Fitting a helical minibinder to a MarR family regulator

A protein surface that mixes aromatic, aliphatic and charged side chains poses a double problem: a partner must cover the nonpolar groups without stranding charges away from water. This largely helical site belonged to a predicted MarR family transcription regulator from Eubacteriales, containing a helix-turn-helix domain. All structures and binding changes described here were computed, not observed.

Target sequence: MAEMTFKDFLRDVNNIYKKNCAVYYKLASHYGLTETMFDILYFVRENEDCTTQAQICNNLYLRKQTVNTALKKLEKEGCIYLEKDVGNRKNKTIHFTEKGNELVRNTVDHVFEVERRAFEKLSEEEKKGVLYYGLRHVNVLADETEKFLTEEKNLTE

Starting minibinder, 65 residues: SSSSSSKMFRLFRALMRYRNMPLKIIKNFADDDDGDDDDDREEMRRLLRQALENLQRKVQRILSE

Computed backbone of the complex, before any changes:
């Protein structure tokens, strides 16, 4: 059997991920949401309204100004309010208003349902394959990334 | 069982949404067109490490439930 080259592997993996991104872009566009706004709403809804701006930045890997602009828009539209935590004056917790809950029930929650239906269309063998090989790939990448970052830091000493 | 299927679905969703974060981070820095700054390069490295650690931690939490 011919071996898969790294070039072919990278091309096909990137194409799979581009197709995945296109699916979520299509869903966000269908609901009139930018990608950034959709990702923030998805994250906040997934985390049961226990989310700070810092958590959004750290988990979505967005710059503070990008997140701040999106949150101010949502607040101005009446979809969220920010609550200062008594013990944490630097990080405000994001909460959906009733209007915000209606928004996510009619948008993000439908996306959760699409995701569930897609999962249920896979056989048990396919589900296991996605999980086992997906986790294996991420773990190997994480290990090689850590080794590379350690080696690069030592060279710049 | 239903508990095992729920755990499997949550792992599946985590992989679908968060596996691409390293590529998304790299793209965001490339789109800013100023990737030669040492501070930007160090911030990108920090975010890449954080993304992989966050995914590993989320997977471990789900598996341990």
């Amino acid at each position: 059997m011919a071996e898969m080259t790294f070039k072919d592997f990278l091309r096909d993996v990137n194409n799979i991920y581009k197709k995945n991104c296109a699916v979520y872009y299509k869903l966000a566009s269908h609901y009139g949401l930018t990608e950034t706004m959709f990702d923030i709403l998805y994250f906040v809804r997934e985390n049961e309204d226990c989310t700070t701006q810092a958590q959004i930045c750290n988990n979505l890997y967005l710059r503070k100004q990008t997140v701040n602009t999106a949150l101010k828009k949502l607040e101005k539209e009446g979809c969220i309010y920010l609550e200062k935590d008594v013990g944490n004056r630097k990080n405000k917790t994001i909460h959906f208003t009733e209007k915000g809950n209606e928004l996510v029930r009619n948008t993000v929650d439908h996306v959760f349902e699409v995701e569930r239906r897609a999962f249920e269309k896979l056989s048990e063998e396919e589900k296991k394959g996605v999980l086992y090989y997906g986790l294996r790939h991420v773990n190997v990448l994480a290990d090689e990334t850590e080794k590379f970052l350690t080696e690069e830091k030592n060279l710049t000493e | 069982s239903s508990s095992s299927s729920s755990k499997m679905f949550r792992l599946f969703r985590a992989l679908m949404r968060y596996r691409n974060m390293p590529l998304k981070i790299i793209k965001n820095f490339a789109d800013d067109d100023d990737g030669d700054d040492d501070d930007d390069r160090e911030e990108m490295r920090r975010l890449l490490r954080q993304a992989l650690e966050n995914l590993q931690r989320k997977v471990q939490r789900i598996l341990s439930e």

Following Arg19Phe/Leu52Ala, the binder was predicted to bind more strongly and became the running best. The starting design had no reliable pose, but now Phe19, in the binder's first helix, lay against target Tyr17 and Asn20, while Ala52, in the second, grazed target Val138. Aromatic packing may have helped, although neither substitution was tested alone.

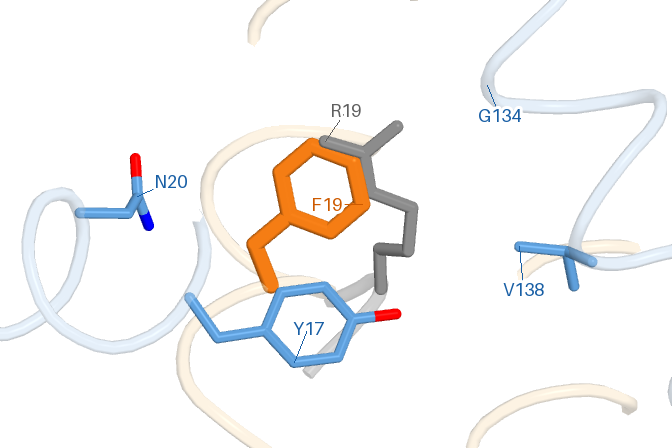
Arg19Phe near target Tyr17, Asn20, Gly134 and Val138, with the old side chain gray, the new one orange and target residues blue. In every panel, a dashed line is a polar contact in that particular model; the text counts only contacts that most of the models share.

Lys58Arg made predicted binding weaker. Lys58, in the binder's second helix, had formed a salt bridge with target Glu46, and the variant could not be placed with confidence. Since the charge was conserved, arginine's larger head group may have fitted less well.

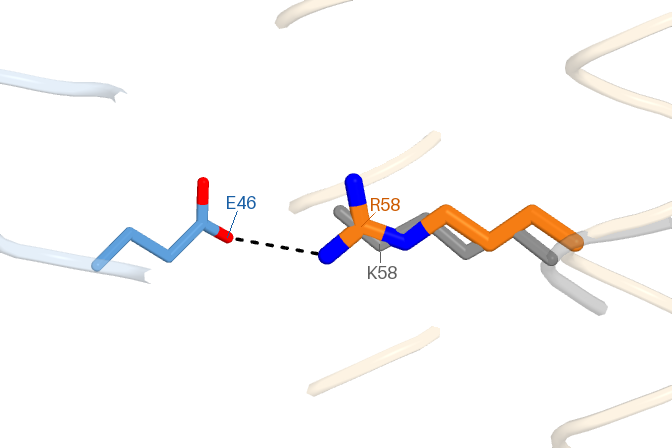
Lys58Arg beside target Glu46.

The next substitution was Val59Asn, and the modelled hold on the target was looser. Binder Val59 had rested on target Leu135, whereas the variant had no dependable pose. A polar amide was probably a poor partner for leucine.

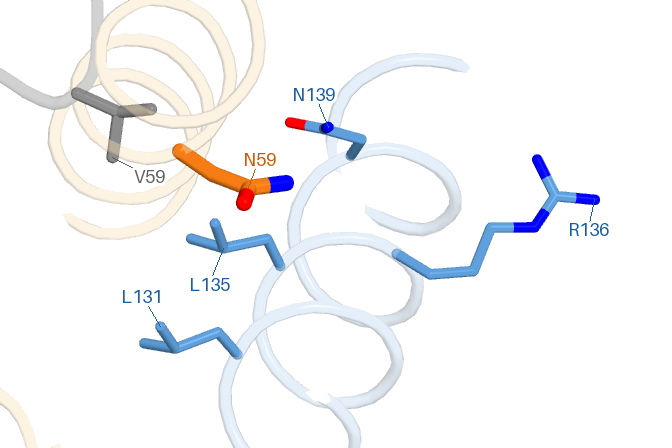
Val59Asn, laid onto the earlier design's pose, near target Leu131, Leu135, Arg136 and Asn139.

Arg13Pro/Leu15Tyr yielded a binder predicted to grip far less firmly than the running best. In the first helix, Arg13 had touched target Tyr42 and Phe112 and paired with Glu46 and Glu115, while binder Leu15 had covered target Val130 and Gly134. The pose became uncertain. Proline may have disrupted the helix, or tyrosine crowded a close fit.

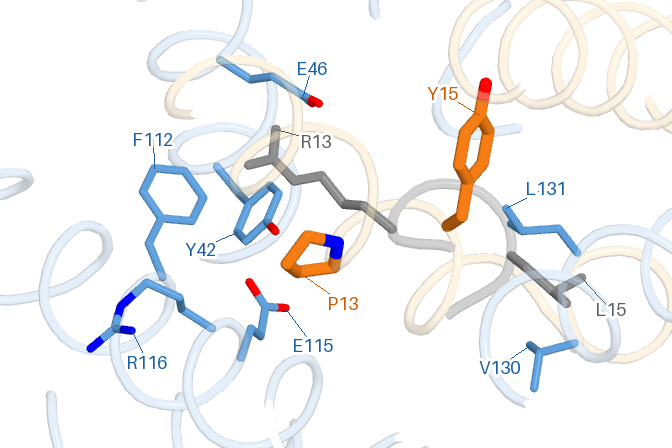
Arg13Pro/Leu15Tyr among target Tyr42, Glu46, Phe112, Glu115 and Val130.

Grafting Lys27Arg onto the running best left its predicted grip essentially unchanged. Binder Lys27 had only brushed target Glu35, and arginine formed a salt bridge with it. Competition from water may have limited the pair's value, and the substitution was not kept.

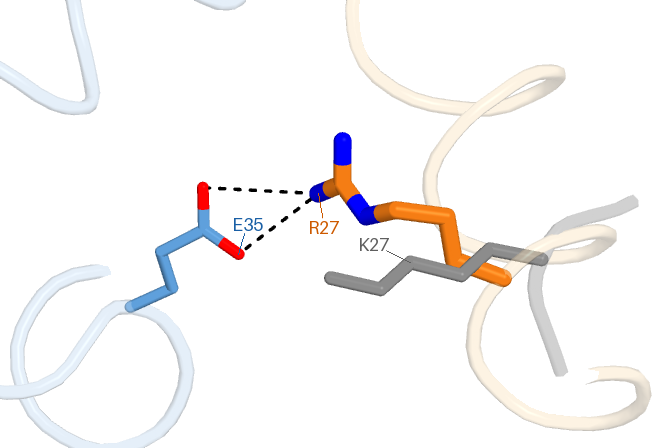
Lys27Arg beside target Glu35.

Against the target, the Met8Gln/Leu47Ile/Ala51Val variant was predicted to perform worse than the running best. Binder Met8 had nestled among target Phe119, Lys127 and Leu131. Binder Leu47 and Ala51 had met target Tyr61, with Ala51 also hydrogen bonding to it through the backbone. No clear pose remained, perhaps because of added polarity in the first helix or beta-branching in the second.

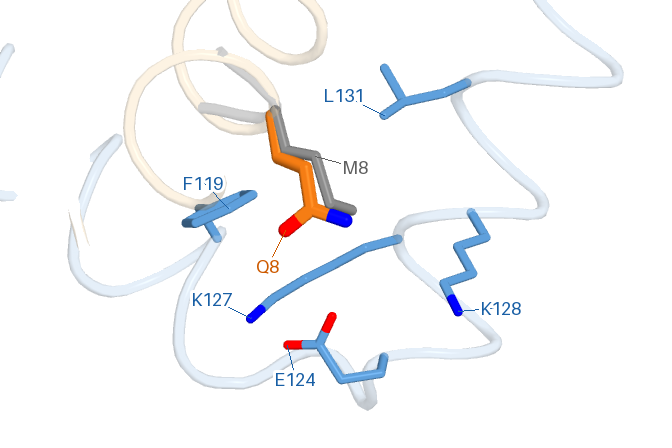
Met8Gln among target Phe119, Lys127 and Leu131.

Following Arg17Gln/Phe19Ile/Leu23Lys, the binder was expected to bind more weakly. Its Arg17 had lain along target Tyr24 and Tyr42 and paired with Asp39, its Phe19 had met target Tyr17 and Asn20, and its Leu23 had covered target Tyr17, Lys18 and Cys21. The variant's placement was unresolved, and the loss could not be assigned to any single substitution.

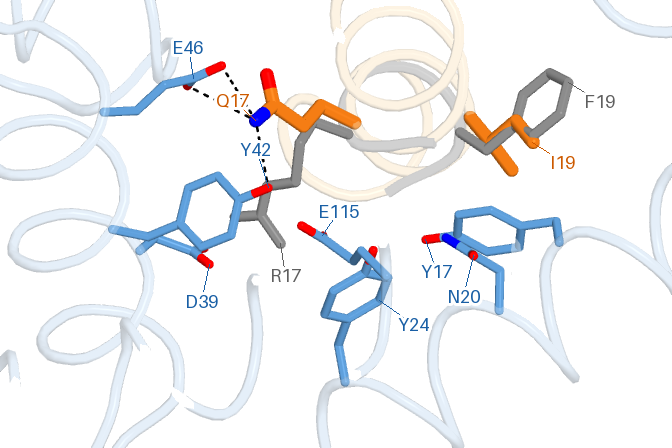
Arg17Gln/Phe19Ile near target Tyr17, Asn20, Tyr24, Asp39 and Tyr42.

Phe19Tyr made predicted binding stronger and was carried forward. The binder's ring kept its contacts with target Tyr17 and Asn20 and also reached Ile16. Tyrosine preserves a flat aromatic face while adding a polar tip, which plausibly suited this mixed patch, although no new hydrogen bond appeared.

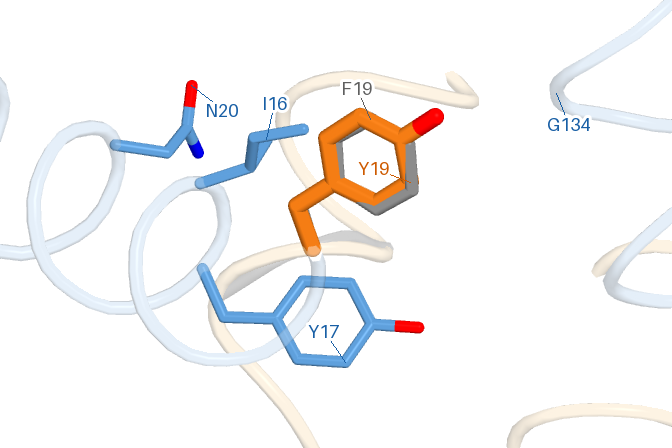
Phe19Tyr near target Ile16, Tyr17 and Asn20.

With Phe12Glu, the computed hold on the target was far looser. Phe12, in the binder's first helix, had pressed against target Phe119 and Val130, and the variant lacked a credible pose. The likely cost was both lost ring packing and a carboxylate facing nonpolar neighbors.

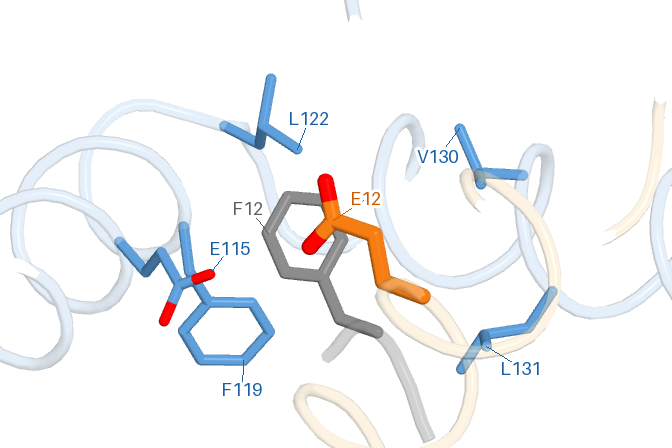
Phe12Glu among target Glu115, Phe119, Leu122 and Val130.

Pro22Arg yielded a binder predicted to grip far more firmly, and it became the running best. Both side chains touched target Tyr17. Elsewhere, binder Arg13 gained packing against target Glu46 and Glu115 but lost its Phe112 contact and Glu115 salt bridge, and a hydrogen bond between binder Asn20 and target Asn20 disappeared. These shifts did not explain the gain. Removing proline, which lacks a backbone amide hydrogen, may have steadied the first helix.

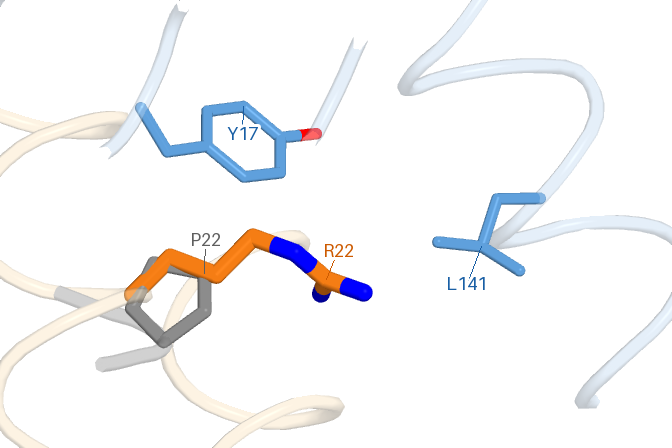
Pro22Arg near target Tyr17 and Leu141.

Grafting Arg13Leu/Arg17Met onto the running best greatly loosened its predicted grip. The binder's arginines had formed salt bridges with target Glu46 and Asp39, respectively, and both had leaned on Tyr42. Without them, no pose was well defined. Removing both positive charges at once may have left this acidic region poorly matched.

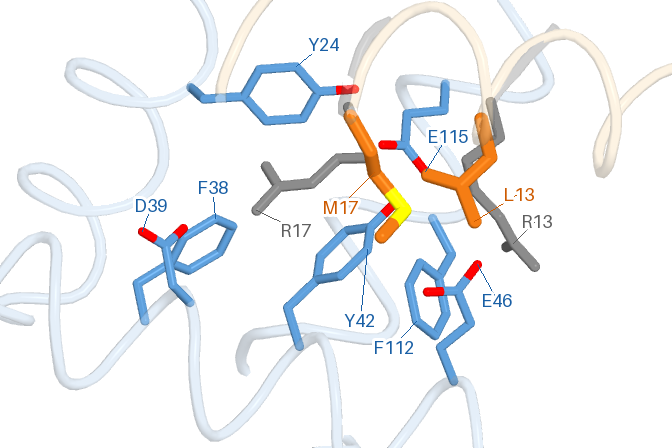
Arg13Leu/Arg17Met, laid onto the earlier design's pose, near target Asp39, Tyr42, Glu46 and Glu115.

The Arg17Gln variant performed on par with the running best in the predictions and was not retained. Glutamine gave up the salt bridge with target Asp39 but hydrogen bonded to Tyr24 and Tyr42. Among other shifts, binder Arg13 regained its salt bridge with target Glu115. The new polar contacts apparently compensated for the missing charge.

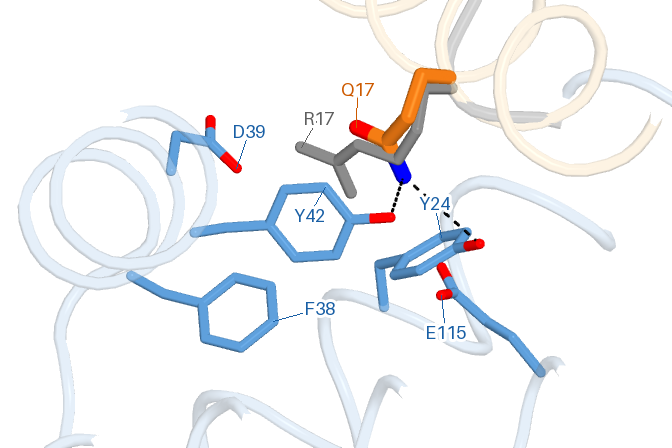
Arg17Gln among target Tyr24, Asp39 and Tyr42.

Following Met8Glu, the binder was predicted to bind more weakly. Glutamate still touched target Phe119 but lost methionine's contacts with Lys127 and Leu131, and binder Phe12 parted from target Val130. As glutamine here had also accompanied a loss, the position seemed to prefer a nonpolar chain despite the nearby target lysines.

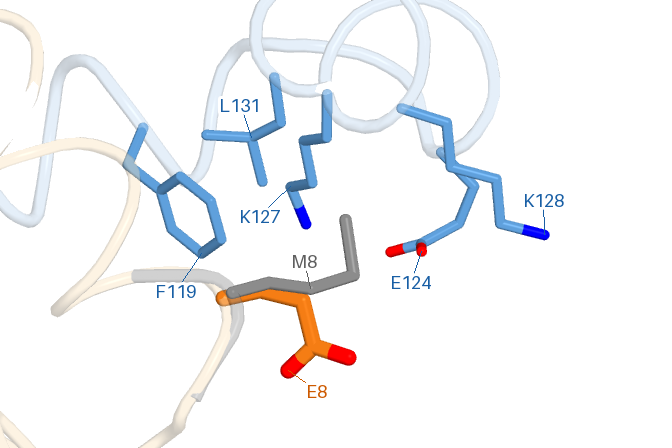
Met8Glu among target Phe119, Lys127, Lys128 and Leu131.

Gln56Arg/Arg61Lys made no appreciable difference to predicted binding and was set aside. Binder Arg56 kept glutamine's hydrogen bond to target Asn139, added another to its backbone, lay against Asn139 and Ala142, and paired with Asp143. Binder position 61 made no lasting contact in either form. The extra interactions brought no evident benefit, perhaps because ordering a long side chain has its own cost.

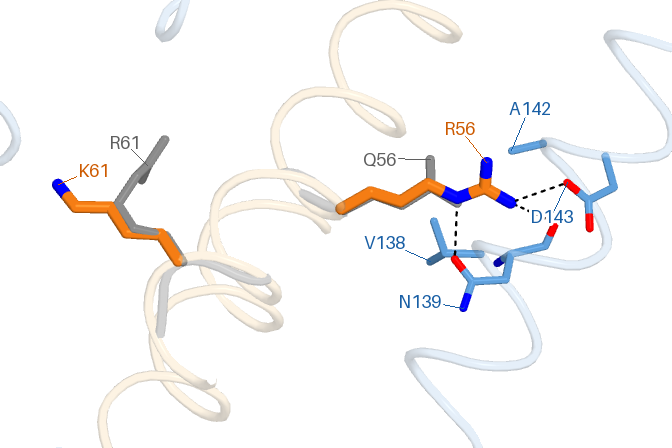
Gln56Arg/Arg61Lys with target Val138, Asn139, Ala142 and Asp143.

For Leu11Tyr, the predicted effect was a looser hold. Tyrosine retained leucine's contact with target Leu131, hydrogen bonded to its backbone and reached Leu135. However, binder Leu55 and Val59 lost target Leu135, and binder Phe12 lost target Val130. The larger ring appeared to gain its contacts at its neighbors' expense.

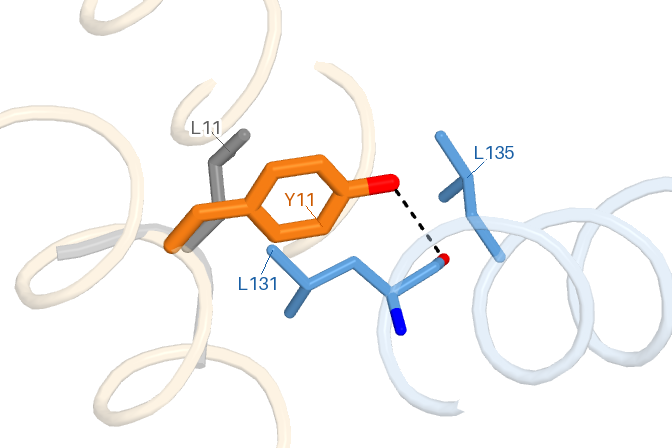
Leu11Tyr beside target Leu131 and Leu135.

Met21Phe/Leu23Glu/Lys27Arg yielded a binder predicted to grip more firmly, and all three substitutions were kept. Binder Phe21 preserved methionine's contacts with target Leu60 and Tyr61 and added Asp39. Binder Glu23 still lay against target Tyr17, Lys18 and Cys21, now forming a salt bridge with Lys18. Binder Arg27 paired with target Glu35, whereas lysine had only skimmed Cys21. Elsewhere, binder Lys24 and Leu47 gained target Cys21 and Tyr61, respectively, while binder Phe12 lost target Val130. Because Lys27Arg alone had been neutral in an earlier background, the other two were likelier contributors, though neither was isolated.

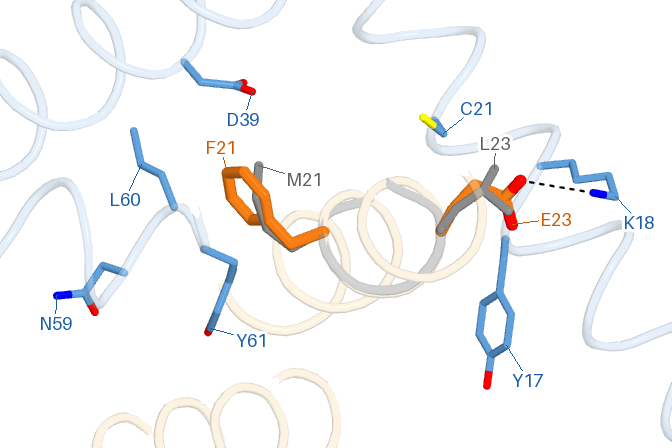
Met21Phe/Leu23Glu near target Tyr17, Lys18, Cys21, Asp39, Leu60 and Tyr61.

Adding Phe12Glu/Tyr19Val/Ala52Trp to the running best sharply loosened its modelled grip. Binder Glu12 still touched target Phe119, and binder Val19 still met target Tyr17 and Asn20. Binder position 52 traded a glancing contact with target Val138 for packing against Ala142, while binder Leu55 lost target Leu135 and Val138. Phe12Glu was a probable cause, given its earlier effect alone, but the missing tyrosine ring or the bulky tryptophan could have contributed.

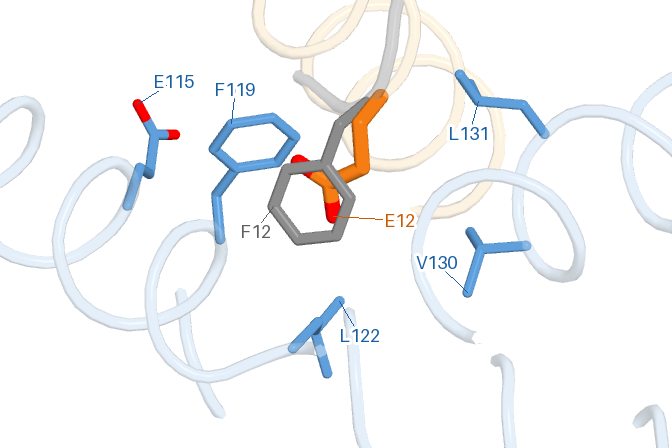
Phe12Glu near target Phe119, Leu122, Val130 and Leu131.

Against the target, the Arg13Ile/Arg22Gln variant was predicted to perform on par with the running best, which stayed in place. Binder Ile13 kept contact with target Glu115 but lost the Glu46 salt bridge. Binder Gln22 still touched target Tyr17, and binder Phe12 recovered target Val130. Neither arginine seemed indispensable here, which supported the idea that the earlier gain at position 22 came from removing proline.

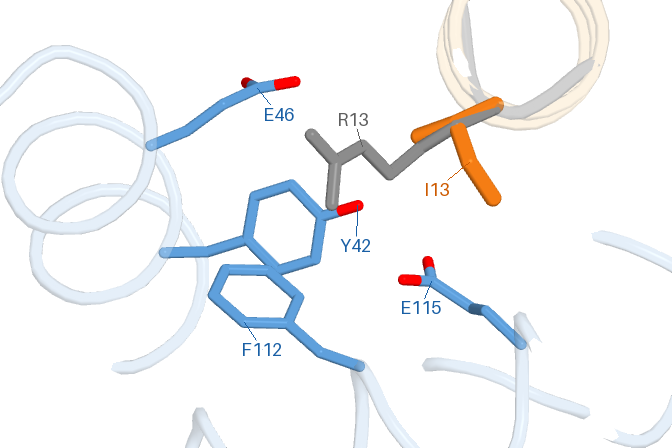
Arg13Ile near target Tyr42, Glu46, Phe112 and Glu115.

The best design overall carried Arg19Tyr/Met21Phe/Pro22Arg/Leu23Glu/Lys27Arg/Leu52Ala. It had a confidently modelled interface and was predicted to bind far better than the starting design.

Final sequence: SSSSSSKMFRLFRALMRYYNFREKIIRNFADDDDGDDDDDREEMRRLLRQAAENLQRKVQRILSE

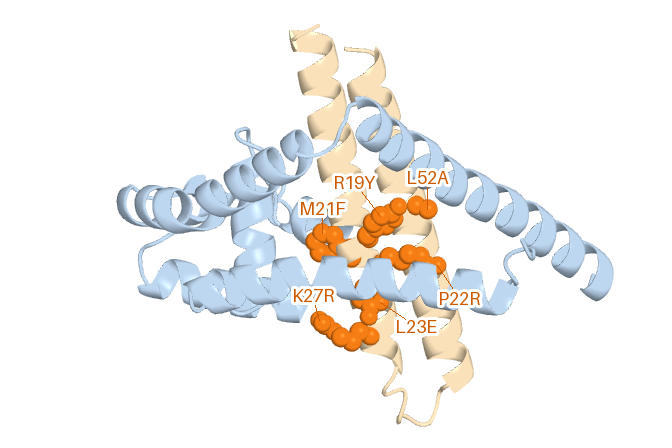
The whole final complex, with the target pale blue, the binder pale orange and side chains that differ from the start as orange spheres.

The predictions favored a binder whose Met8, Leu11, Phe12, Leu15, Leu55 and Val59 laid nonpolar side chains over target Phe119, Val130, Leu131, Leu135 and Val138. They also favored an aromatic residue, preferably tyrosine, at binder position 19 against target Tyr17 and Asn20, a helix-compatible residue at 22, and lysine over arginine at 58, opposite target Glu46. Binder Phe21, Glu23 and Arg27 were favored as a set, facing target Tyr61, Lys18 and Glu35, respectively. Arginine could be given up at binder position 13 or 17 in particular variants, but replacing both with nonpolar residues was strongly disfavored. The predictions likewise argued against proline within the first helix, polar or charged groups at 8, 12 and 59, and a bulky ring at 11, where new contacts came at the price of existing packing.